The target is a LysR family transcriptional regulator from Ruegeria.

Target sequence: MENLDSDLLRTFVAVADAGSVTDGAARIHRSQSATSLQIKRLEAILGQPVFDRHGRGVVLSDTGRKLFPVAQEVTARLDAALREISQNTVRANCVWAYPTITGAPDLRRSLRPLPVNIRKSNWMSPAP

Starting minibinder: PSAKERLRRLFRRLDDFLRRVRAAGSAGSAAELRAIIREFEREFLPALQEVLKEIIREDNASQ

In silico complex, binder last:
């Protein structure tokens, strides 16, 4: 069984803001199918749907309306802090690698050790 | 303590985690940053999950 993670919350917020899975997926630079799967995983964790169908898109379900302010606050604050760190640590040898869709690091993927071929000069310029 | 009160306490914990994340990032300590993030994933997120489930249960029970 999957546990809640920040990616599930980010995906939920993006879809809710966009009003559709397709548009939400585009905002986080993921496929529609991957985004839909993430929403289904979140719903399985909570035991309730977080969206209801509305036309060709979605609106928040009752559970979704309870989740949204929490998810938005958690992800916004976490992403802001990680964005600050990414900007501040760019000048250091400790490079924060992140294949991000939102411009903020994904905690689970970004904290893995970088490959040994990542060099200090790779970030700004060729080594002196 | 109510589910709302537990959620407020979790947000105070979030503030503490984020303060520690910023401090570790400013110090350039990748090891400390990884440890703080592991604690977040292993402790904060499961606690948030349980509080959210409780909020959902409370609403269902009031129907």
């Amino acid at each position: 069984m999957e546990n809640l993670d920040s990616d599930l919350l980010r995906t939920f917020v993006a879809v809710a803001d966009a009003g559709s899975v397709t548009d939400g997926a585009a905002r986080i630079h993921r496929s529609q199918s991957a985004t839909s799967l993430q929403i289904k995983r979140l719903e399985a964790i909570l035991g309730q749907p977080v969206f209801d169908r509305h036309g060709r898109g979605v609106v928040l379900s009752d559970t979704g309306r309870k989740l949204f302010p929490v998810a938005q606050e958690v992800t916004a604050r976490l992403d802001a802090a990680l964005r600050e760190i990414s900007q501040n640590t760019v000048r250091a040898n400790c490079v924060w690698a992140y294949p991000t869709i939102t411009g903020a690091p994904d905690l689970r993927r970004s904290l893995r050790p970088l490959p040994v071929n990542i060099r200090k000069s790779n970030w700004m310029s060729p080594a002196p | 303590p109510s589910a709302k009160e537990r959620l407020r306490r979790l947000f105070r914990r979030l503030d503490d985690f984020l303060r520690r994340v910023r401090a570790a990032g400013s110090a350039g300590s990748a090891a400390e940053l990884r440890a703080i993030i592991r604690e977040f994933e292993r402790e904060f997120l499961p606690a948030l999950q349980e509080v959210l489930k409780e909020i959902i249960r409370e609403d269902n029970a009031s129907q």

All structures and binding effects described here were computed, and none was measured.

The first mutant, Leu14Ile + Ala30Leu, had much lower predicted affinity than the starting design. Binder Leu14, in the first helix, had rested against target Val74. Isoleucine kept that contact and reached target Arg77, while the new Leu30 only grazed target Thr89. The binder shifted, however, and its Leu18 came away from target Leu78. Isoleucine branches closer to the backbone than leucine and may have fitted less well, though the two edits could not be separated.

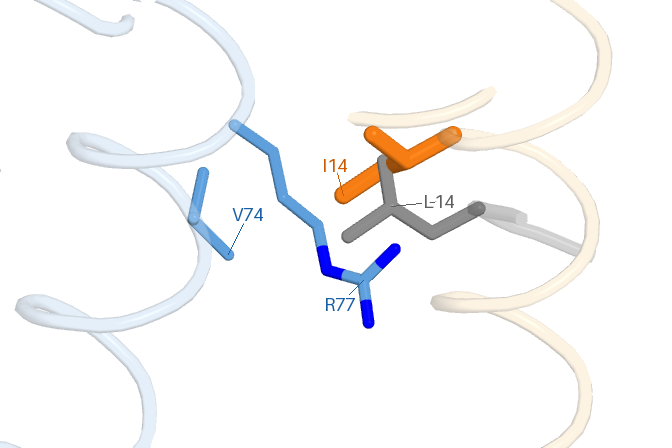
Leu14Ile beside target Val74 and Arg77, with the old side chain in gray, the new one in orange and target residues in blue. Each close-up shows one of several predicted models, with close polar atoms joined by dashes; the description keeps to bonds found in a majority of the models.

With Leu7Val + Arg22Glu + Arg34Lys, the modelled interface deteriorated. The shorter Val7 lost the contact that leucine had made with target Val70. Binder Arg22 had touched target Ala81 and formed a salt bridge with target Glu84, and glutamate instead put two negative charges close together. Neither residue at binder position 34 made steady contact. The charge repulsion and lost packing were both plausible causes, and the starting design remained the current lead.

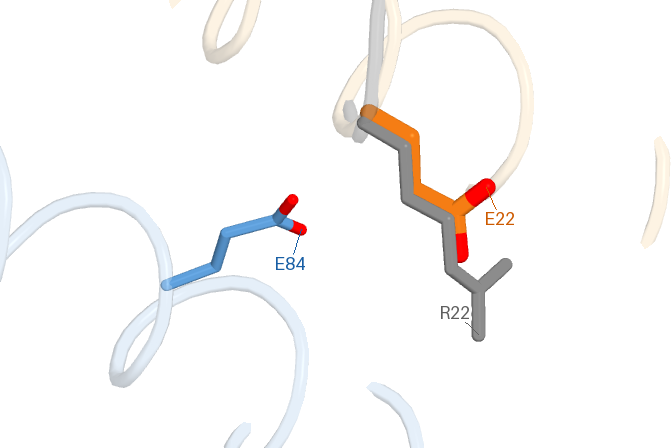
Arg22Glu near target Glu84, with the old binder superimposed on the new pose.

Arg22Pro + Leu48Phe had a strongly negative predicted effect. Pro22 touched target Glu84 but could not form the salt bridge, and proline, lacking a backbone amide hydrogen, tends to disrupt helices. In the binder's second helix, Leu48 had lain against target Leu4 and Val70, whereas phenylalanine met target Val74 instead. Helix strain or an oversized ring could have been responsible.

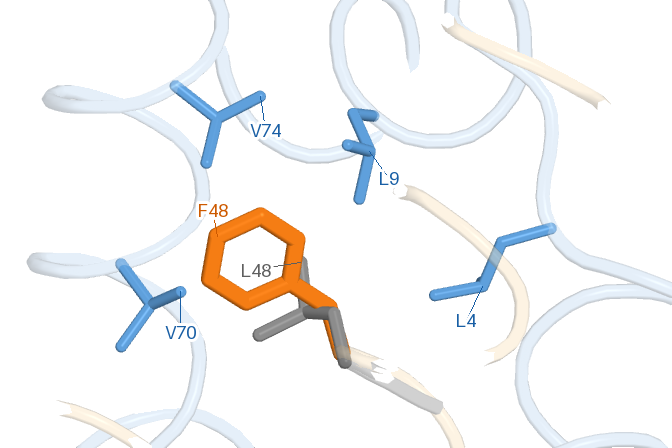
Leu48Phe among target Leu4, Leu9, Val70 and Val74.

Asp15Asn + Lys53Leu + Asn60Gln left predicted affinity about the same and was not kept. At binder position 15, a hydrogen bond replaced the salt bridge to target Arg77. Leu53 traded lysine's light touch on target Ile45 for packing against target Leu46, and Gln60 stayed as marginal to target Gln48 as asparagine had been. The salt bridge seemed dispensable, unless the other edits had offset its loss.

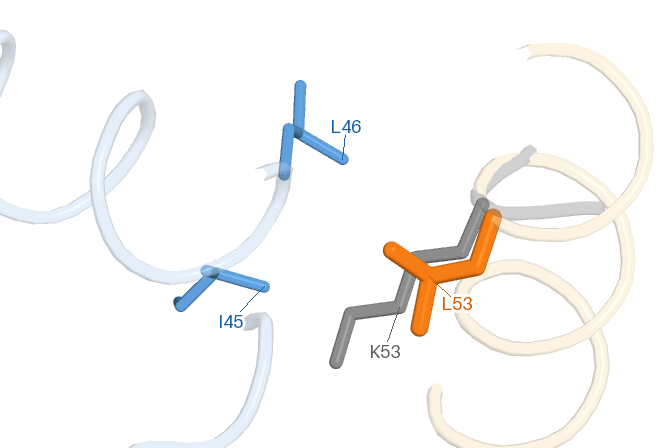
Lys53Leu beside target Ile45 and Leu46, with the old binder overlaid on the new pose.

The modelled interface improved with Lys4Arg + Leu48Val, which became the current lead. Binder position 4 had no steady contact before or after, and Val48 gave up target Leu4 and only brushed target Val70. The binder settled differently: its Ala24 reached target Leu114, its Arg34 hydrogen-bonded to target Ser86 and its Ile37 met target Leu82, while its Leu18 and Phe40 left target Leu78. A smaller residue at 48 may have allowed this movement, but the edited residues' own contacts did not explain the gain.

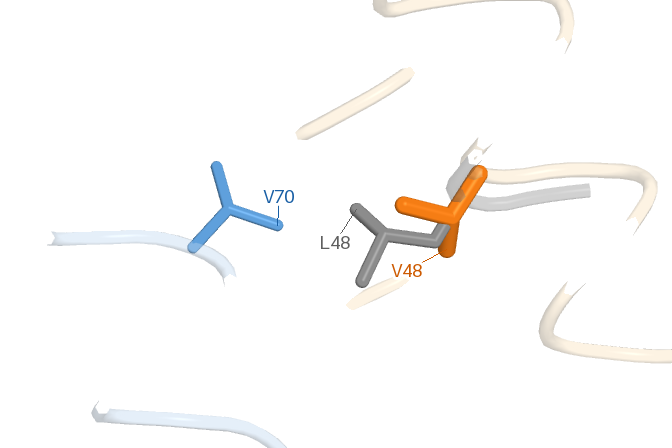
Leu48Val near target Val70, with the old binder superimposed on the new pose.

Predicted affinity rose with Asp15Ala + Pro46Lys, and both edits were carried forward. Ala15 gave up the salt bridge and kept only a faint contact with target Arg77. Lys46 lay against target Asn3, as proline had. In the shifted pose, binder Glu41 hydrogen-bonded to the backbone of target Ser6 and binder Leu45 reached target Leu9. Both new residues favor helices more than those they replaced, so a better-formed backbone was one possible explanation.

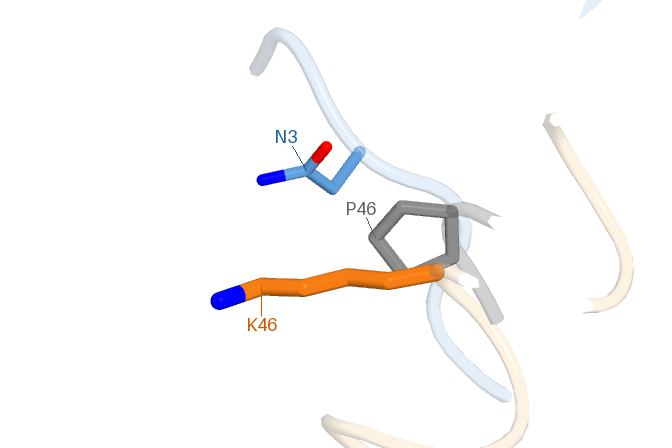
Pro46Lys next to target Asn3.

For Phe17Tyr + Leu52Phe, predicted affinity fell sharply. Binder Phe17 had leaned on target Ile118, while tyrosine found no steady partner. Phe52 went beyond leucine's contact with target Val70 to touch target Leu4, Leu9, Leu46, Leu67 and Ala71 too. Yet the binder moved, pulling its Phe11 off target Val70, its Leu18 off target Arg77 and its Arg34 off target Leu82. The ring may have filled this hydrophobic pocket at the expense of the fit elsewhere.

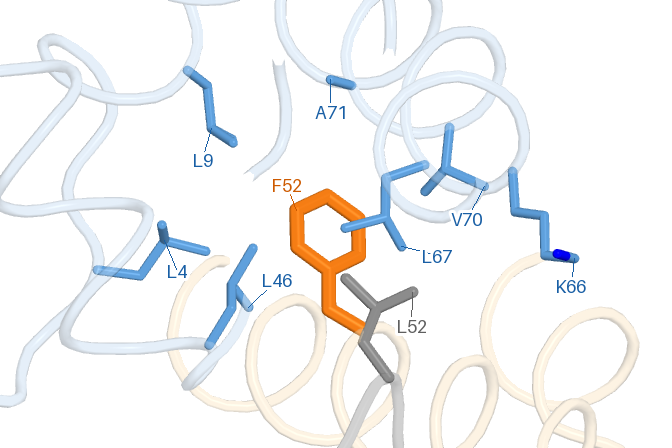
Leu52Phe among target Leu4, Leu9, Leu46, Lys66, Leu67, Val70 and Ala71.

The single edit Arg13Met had a roughly neutral predicted effect, so the current lead stood. Binder Arg13 had touched Trp123 and Ser125 in the target's C-terminal loop. Methionine retained only Trp123, and binder Glu43 lost its contact with that tryptophan as the pose shifted. A long side chain apparently served here with or without a charge.

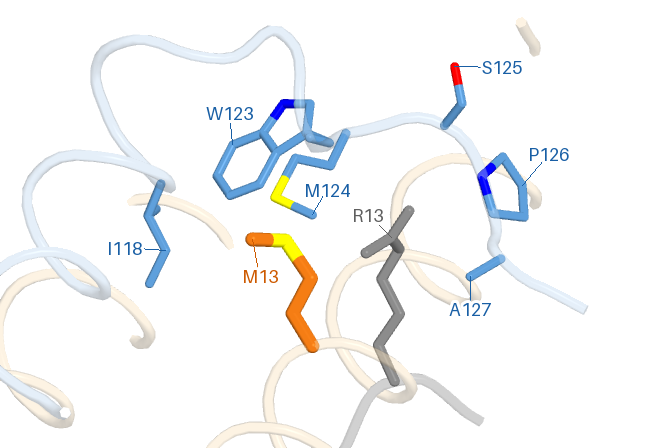
Arg13Met with target Ile118, Trp123, Met124, Ser125, Pro126 and Ala127.

Leu10Trp + Glu41Asp made the modelled interface deteriorate severely. Binder Leu10 had only skimmed target Trp123, but binder Glu41 had hydrogen-bonded to target Ser6, including its backbone, and lain against target Leu78. The mutant could not be placed reliably on the target, so its contacts were unknown. Aspartate may have been too short to reach the serine, or tryptophan too bulky to fit.

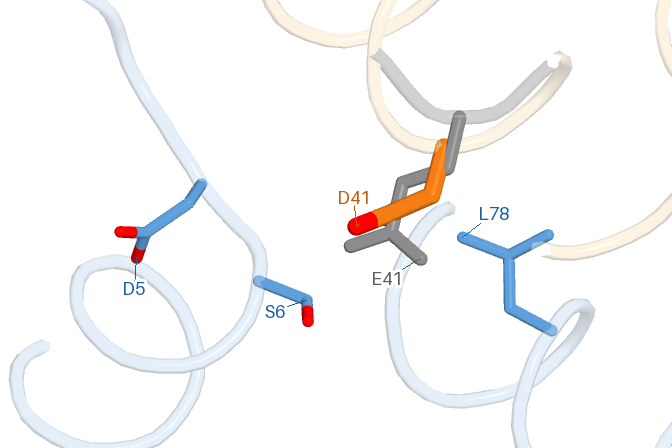
Glu41Asp with target Asp5, Ser6 and Leu78, the mutant overlaid on the earlier design's pose.

Predicted affinity was also far lower for Leu14Tyr + Arg20Tyr. Tyr14 added target Leu78 to leucine's contact with target Arg77. Binder Arg20 had only glanced off target Tyr98, Asn117 and Ile118, whereas Tyr20 sat among target Trp96, Tyr98, Leu107 and Leu111. The pose changed, and binder Glu41 lost its bond to the backbone of target Ser6, while binder Phe17 and Arg34 lost their packing partners. The added rings seemed to displace more useful interactions than they made.

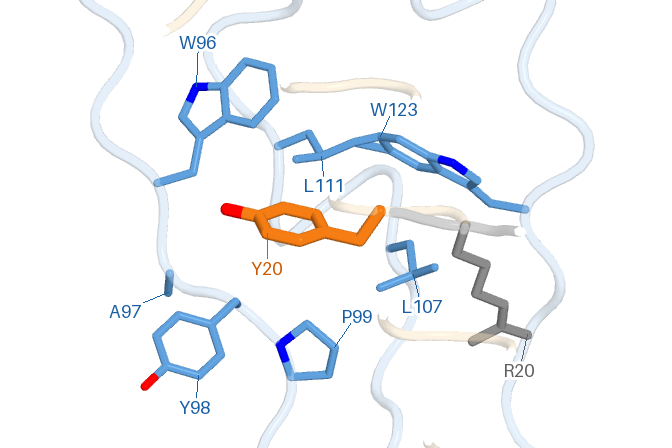
Arg20Tyr with target Trp96, Ala97, Tyr98, Pro99, Leu107, Leu111 and Trp123.

Arg34Ile + Asn60Leu had a positive predicted effect and became the current lead. Binder Arg34 had lain against target Leu82, and isoleucine engaged both that residue and target Ile85, a nonpolar patch that plausibly suited it better than a charged side chain. Near the binder's C-terminus, Leu60 made firmer contact with target Gln48 than asparagine had. Either edit could have supplied the gain, which came despite binder Phe17 leaving target Ile118.

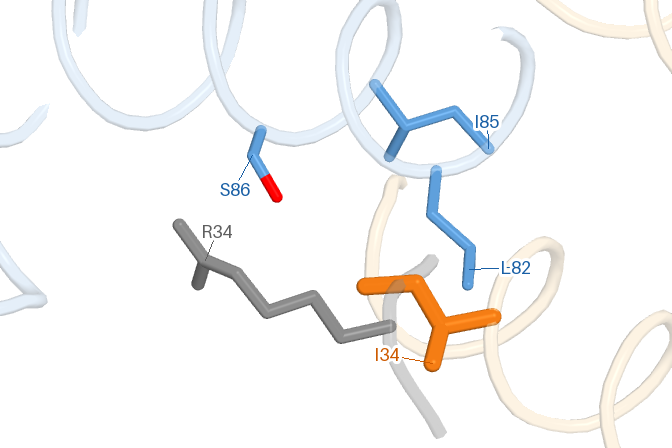
Arg34Ile beside target Leu82, Ile85 and Ser86.

Phe11Met alone raised predicted affinity and was kept. Methionine touched the same target residues as phenylalanine: Val70, Glu73 and Val74. The differences lay around it, where binder Leu7 regained target Val70, binder Leu14 regained target Val74 and binder Phe17 returned to target Ile118. The slimmer, more flexible side chain probably let its neighbors sit closer to the target helix.

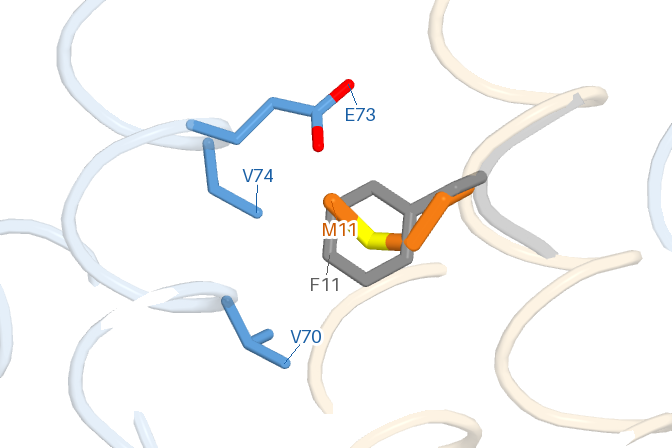
Phe11Met against target Val70, Glu73 and Val74, with the old binder superimposed on the new pose.

Ala27Lys made little difference to predicted affinity and was dropped. Binder Ala27 had been at the fringe of target Ser110 and Arg112, and lysine reached target Leu107 instead. As the pose adjusted, binder Phe17 and Arg20 left target Ile118 and binder Leu33 left target Leu114, while binder Leu60 pressed against target Gln48. These gains and losses may have cancelled.

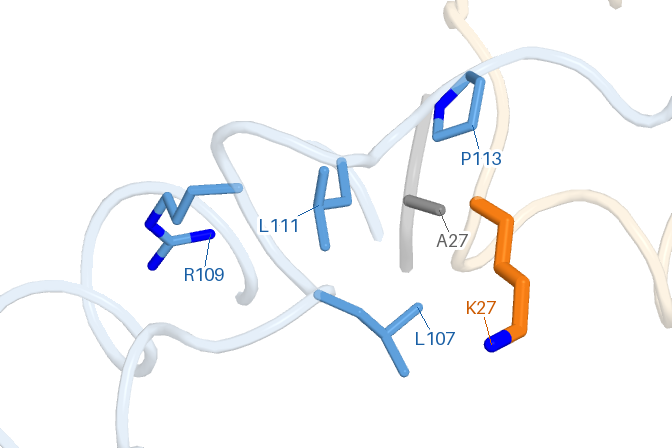
Ala27Lys with target Leu107, Arg109, Leu111 and Pro113.

With Arg19Asp + Gln49Ala, the modelled interface was about as good as before, and the current lead was retained. The charge reversal at binder position 19 involved no steady target contact. Binder Gln49 had hydrogen-bonded to the backbone of target Glu2 and Leu4 and rested against target Leu4 and Ile45. Alanine kept only the Leu4 packing. Those hydrogen bonds apparently added little, perhaps because water could satisfy the same groups.

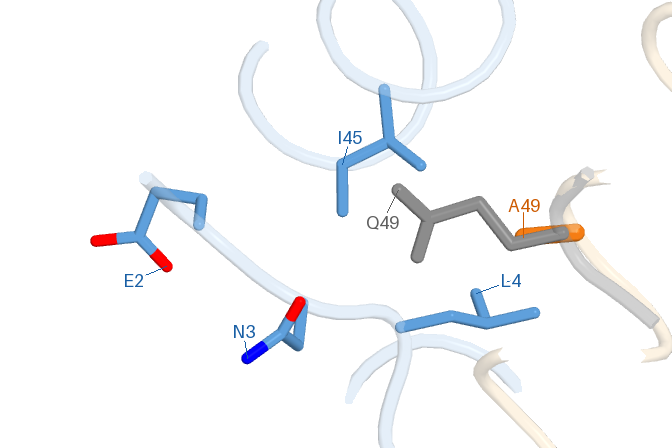
Gln49Ala with target Glu2, Asn3, Leu4 and Ile45.

Predicted affinity was higher for Arg22Val + Gly25Arg + Lys53Arg, and all three edits entered the current lead. Val22 gave up the salt bridge to target Glu84 but lay against both that residue and target Ala81. Binder Gly25 had scarcely reached target Thr89, whereas Arg25 rested on target Asn88 and hydrogen-bonded to it through its own backbone. Arg53 preserved lysine's hydrogen bond to the backbone of target Ile45 and moved its packing from there to target Leu46. No edit could be credited alone, but position 22 evidently did not require a positive charge.

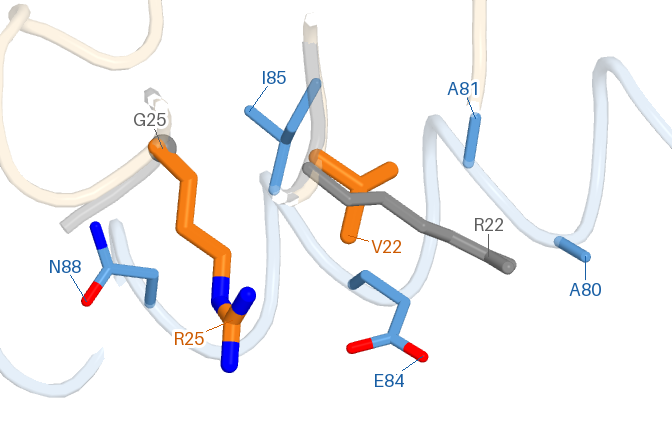
Arg22Val and Gly25Arg along target Ala80, Ala81, Glu84, Ile85 and Asn88.

Phe40Gln + Leu52Met left predicted affinity essentially unchanged and was not adopted. Gln40 exchanged phenylalanine's contact with target Trp123 for a hydrogen bond to the backbone of target Arg119. Binder Leu52 had been only loosely against target Leu46 and Leu67, and methionine settled on target Lys66 and Leu67. Its flexible chain seemed easier to accommodate than the ring tried earlier, although the accompanying edits differed.

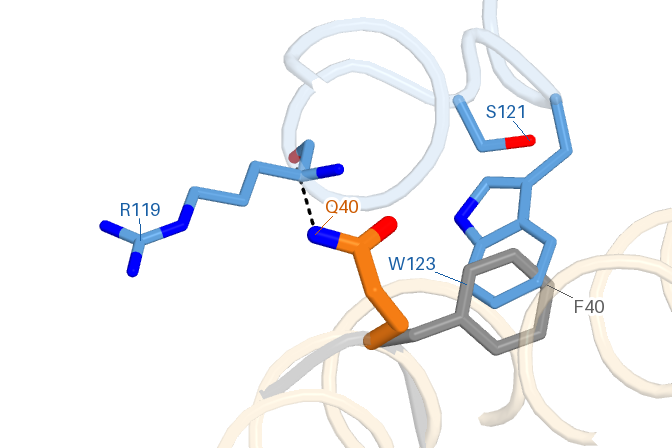
Phe40Gln with target Arg119, Ser121 and Trp123.

Leu14Val caused a steep fall in predicted affinity. Binder Leu14 had bridged target Val74 and Arg77, but valine lost the former and hardly reached the latter. Binder Arg4 also came near the like-charged target Lys66. This edit isolated position 14, and together with the isoleucine and tyrosine mutants it suggested a need for leucine's particular length and shape.

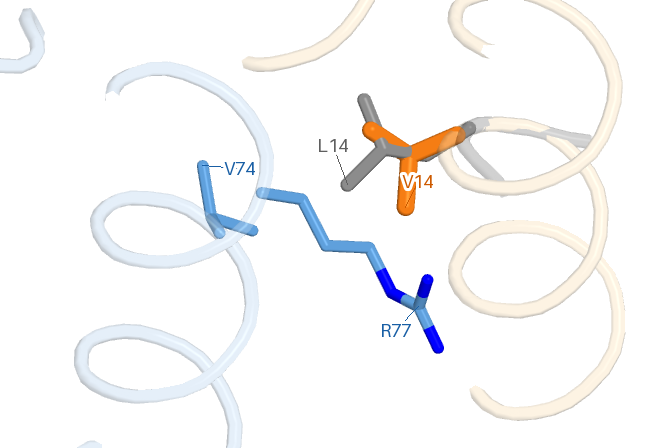
Leu14Val beside target Val74 and Arg77.

The best design overall carried Lys4Arg + Phe11Met + Asp15Ala + Arg22Val + Gly25Arg + Arg34Ile + Pro46Lys + Leu48Val + Lys53Arg + Asn60Leu. Its predicted affinity was much higher than the starting design's, and its interface was modelled with confidence.

Its sequence: PSARERLRRLMRRLADFLRRVVAARSAGSAAELIAIIREFEREFLKAVQEVLREIIREDLASQ

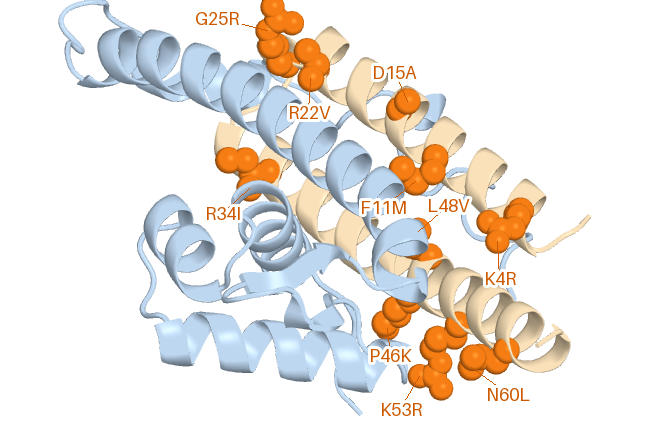
The whole final complex, with the target in pale blue, the binder in pale orange and the side chains that differ from the start as orange spheres.

The predictions favored a binder that covered the target helix from Val70 to Ile85 with medium-sized aliphatic side chains. The clearest preferences, each backed by a single edit, were binder Leu14 against target Val74 and Arg77 and a flexible methionine at binder position 11. Binder Leu7, Leu18, Val22, Leu33, Ile34 and Ile37 extended this nonpolar strip. Binder Glu41 at target Ser6 looked worth preserving, though it was never changed alone, and binder Asp59 kept its salt bridge to target Lys66. Better-ranked designs also had a small residue at binder position 48, lysine in place of proline at 46, arginine at 25 and 53, and leucine at 60.

The salt bridges to target Arg77 and Glu84 appeared expendable, and binder positions 13, 19, 27, 40 and 49 tolerated the changes tried. The predictions argued against shortening binder Leu14. Less certainly, because the edits came in combination, they disfavored new aromatic rings at binder positions 10, 14, 20, 48 and 52, glutamate or proline at 22, and shorter side chains at 7 and 41. Extra contacts from a bulky residue did not pay off in the models when the rest of the binder was displaced.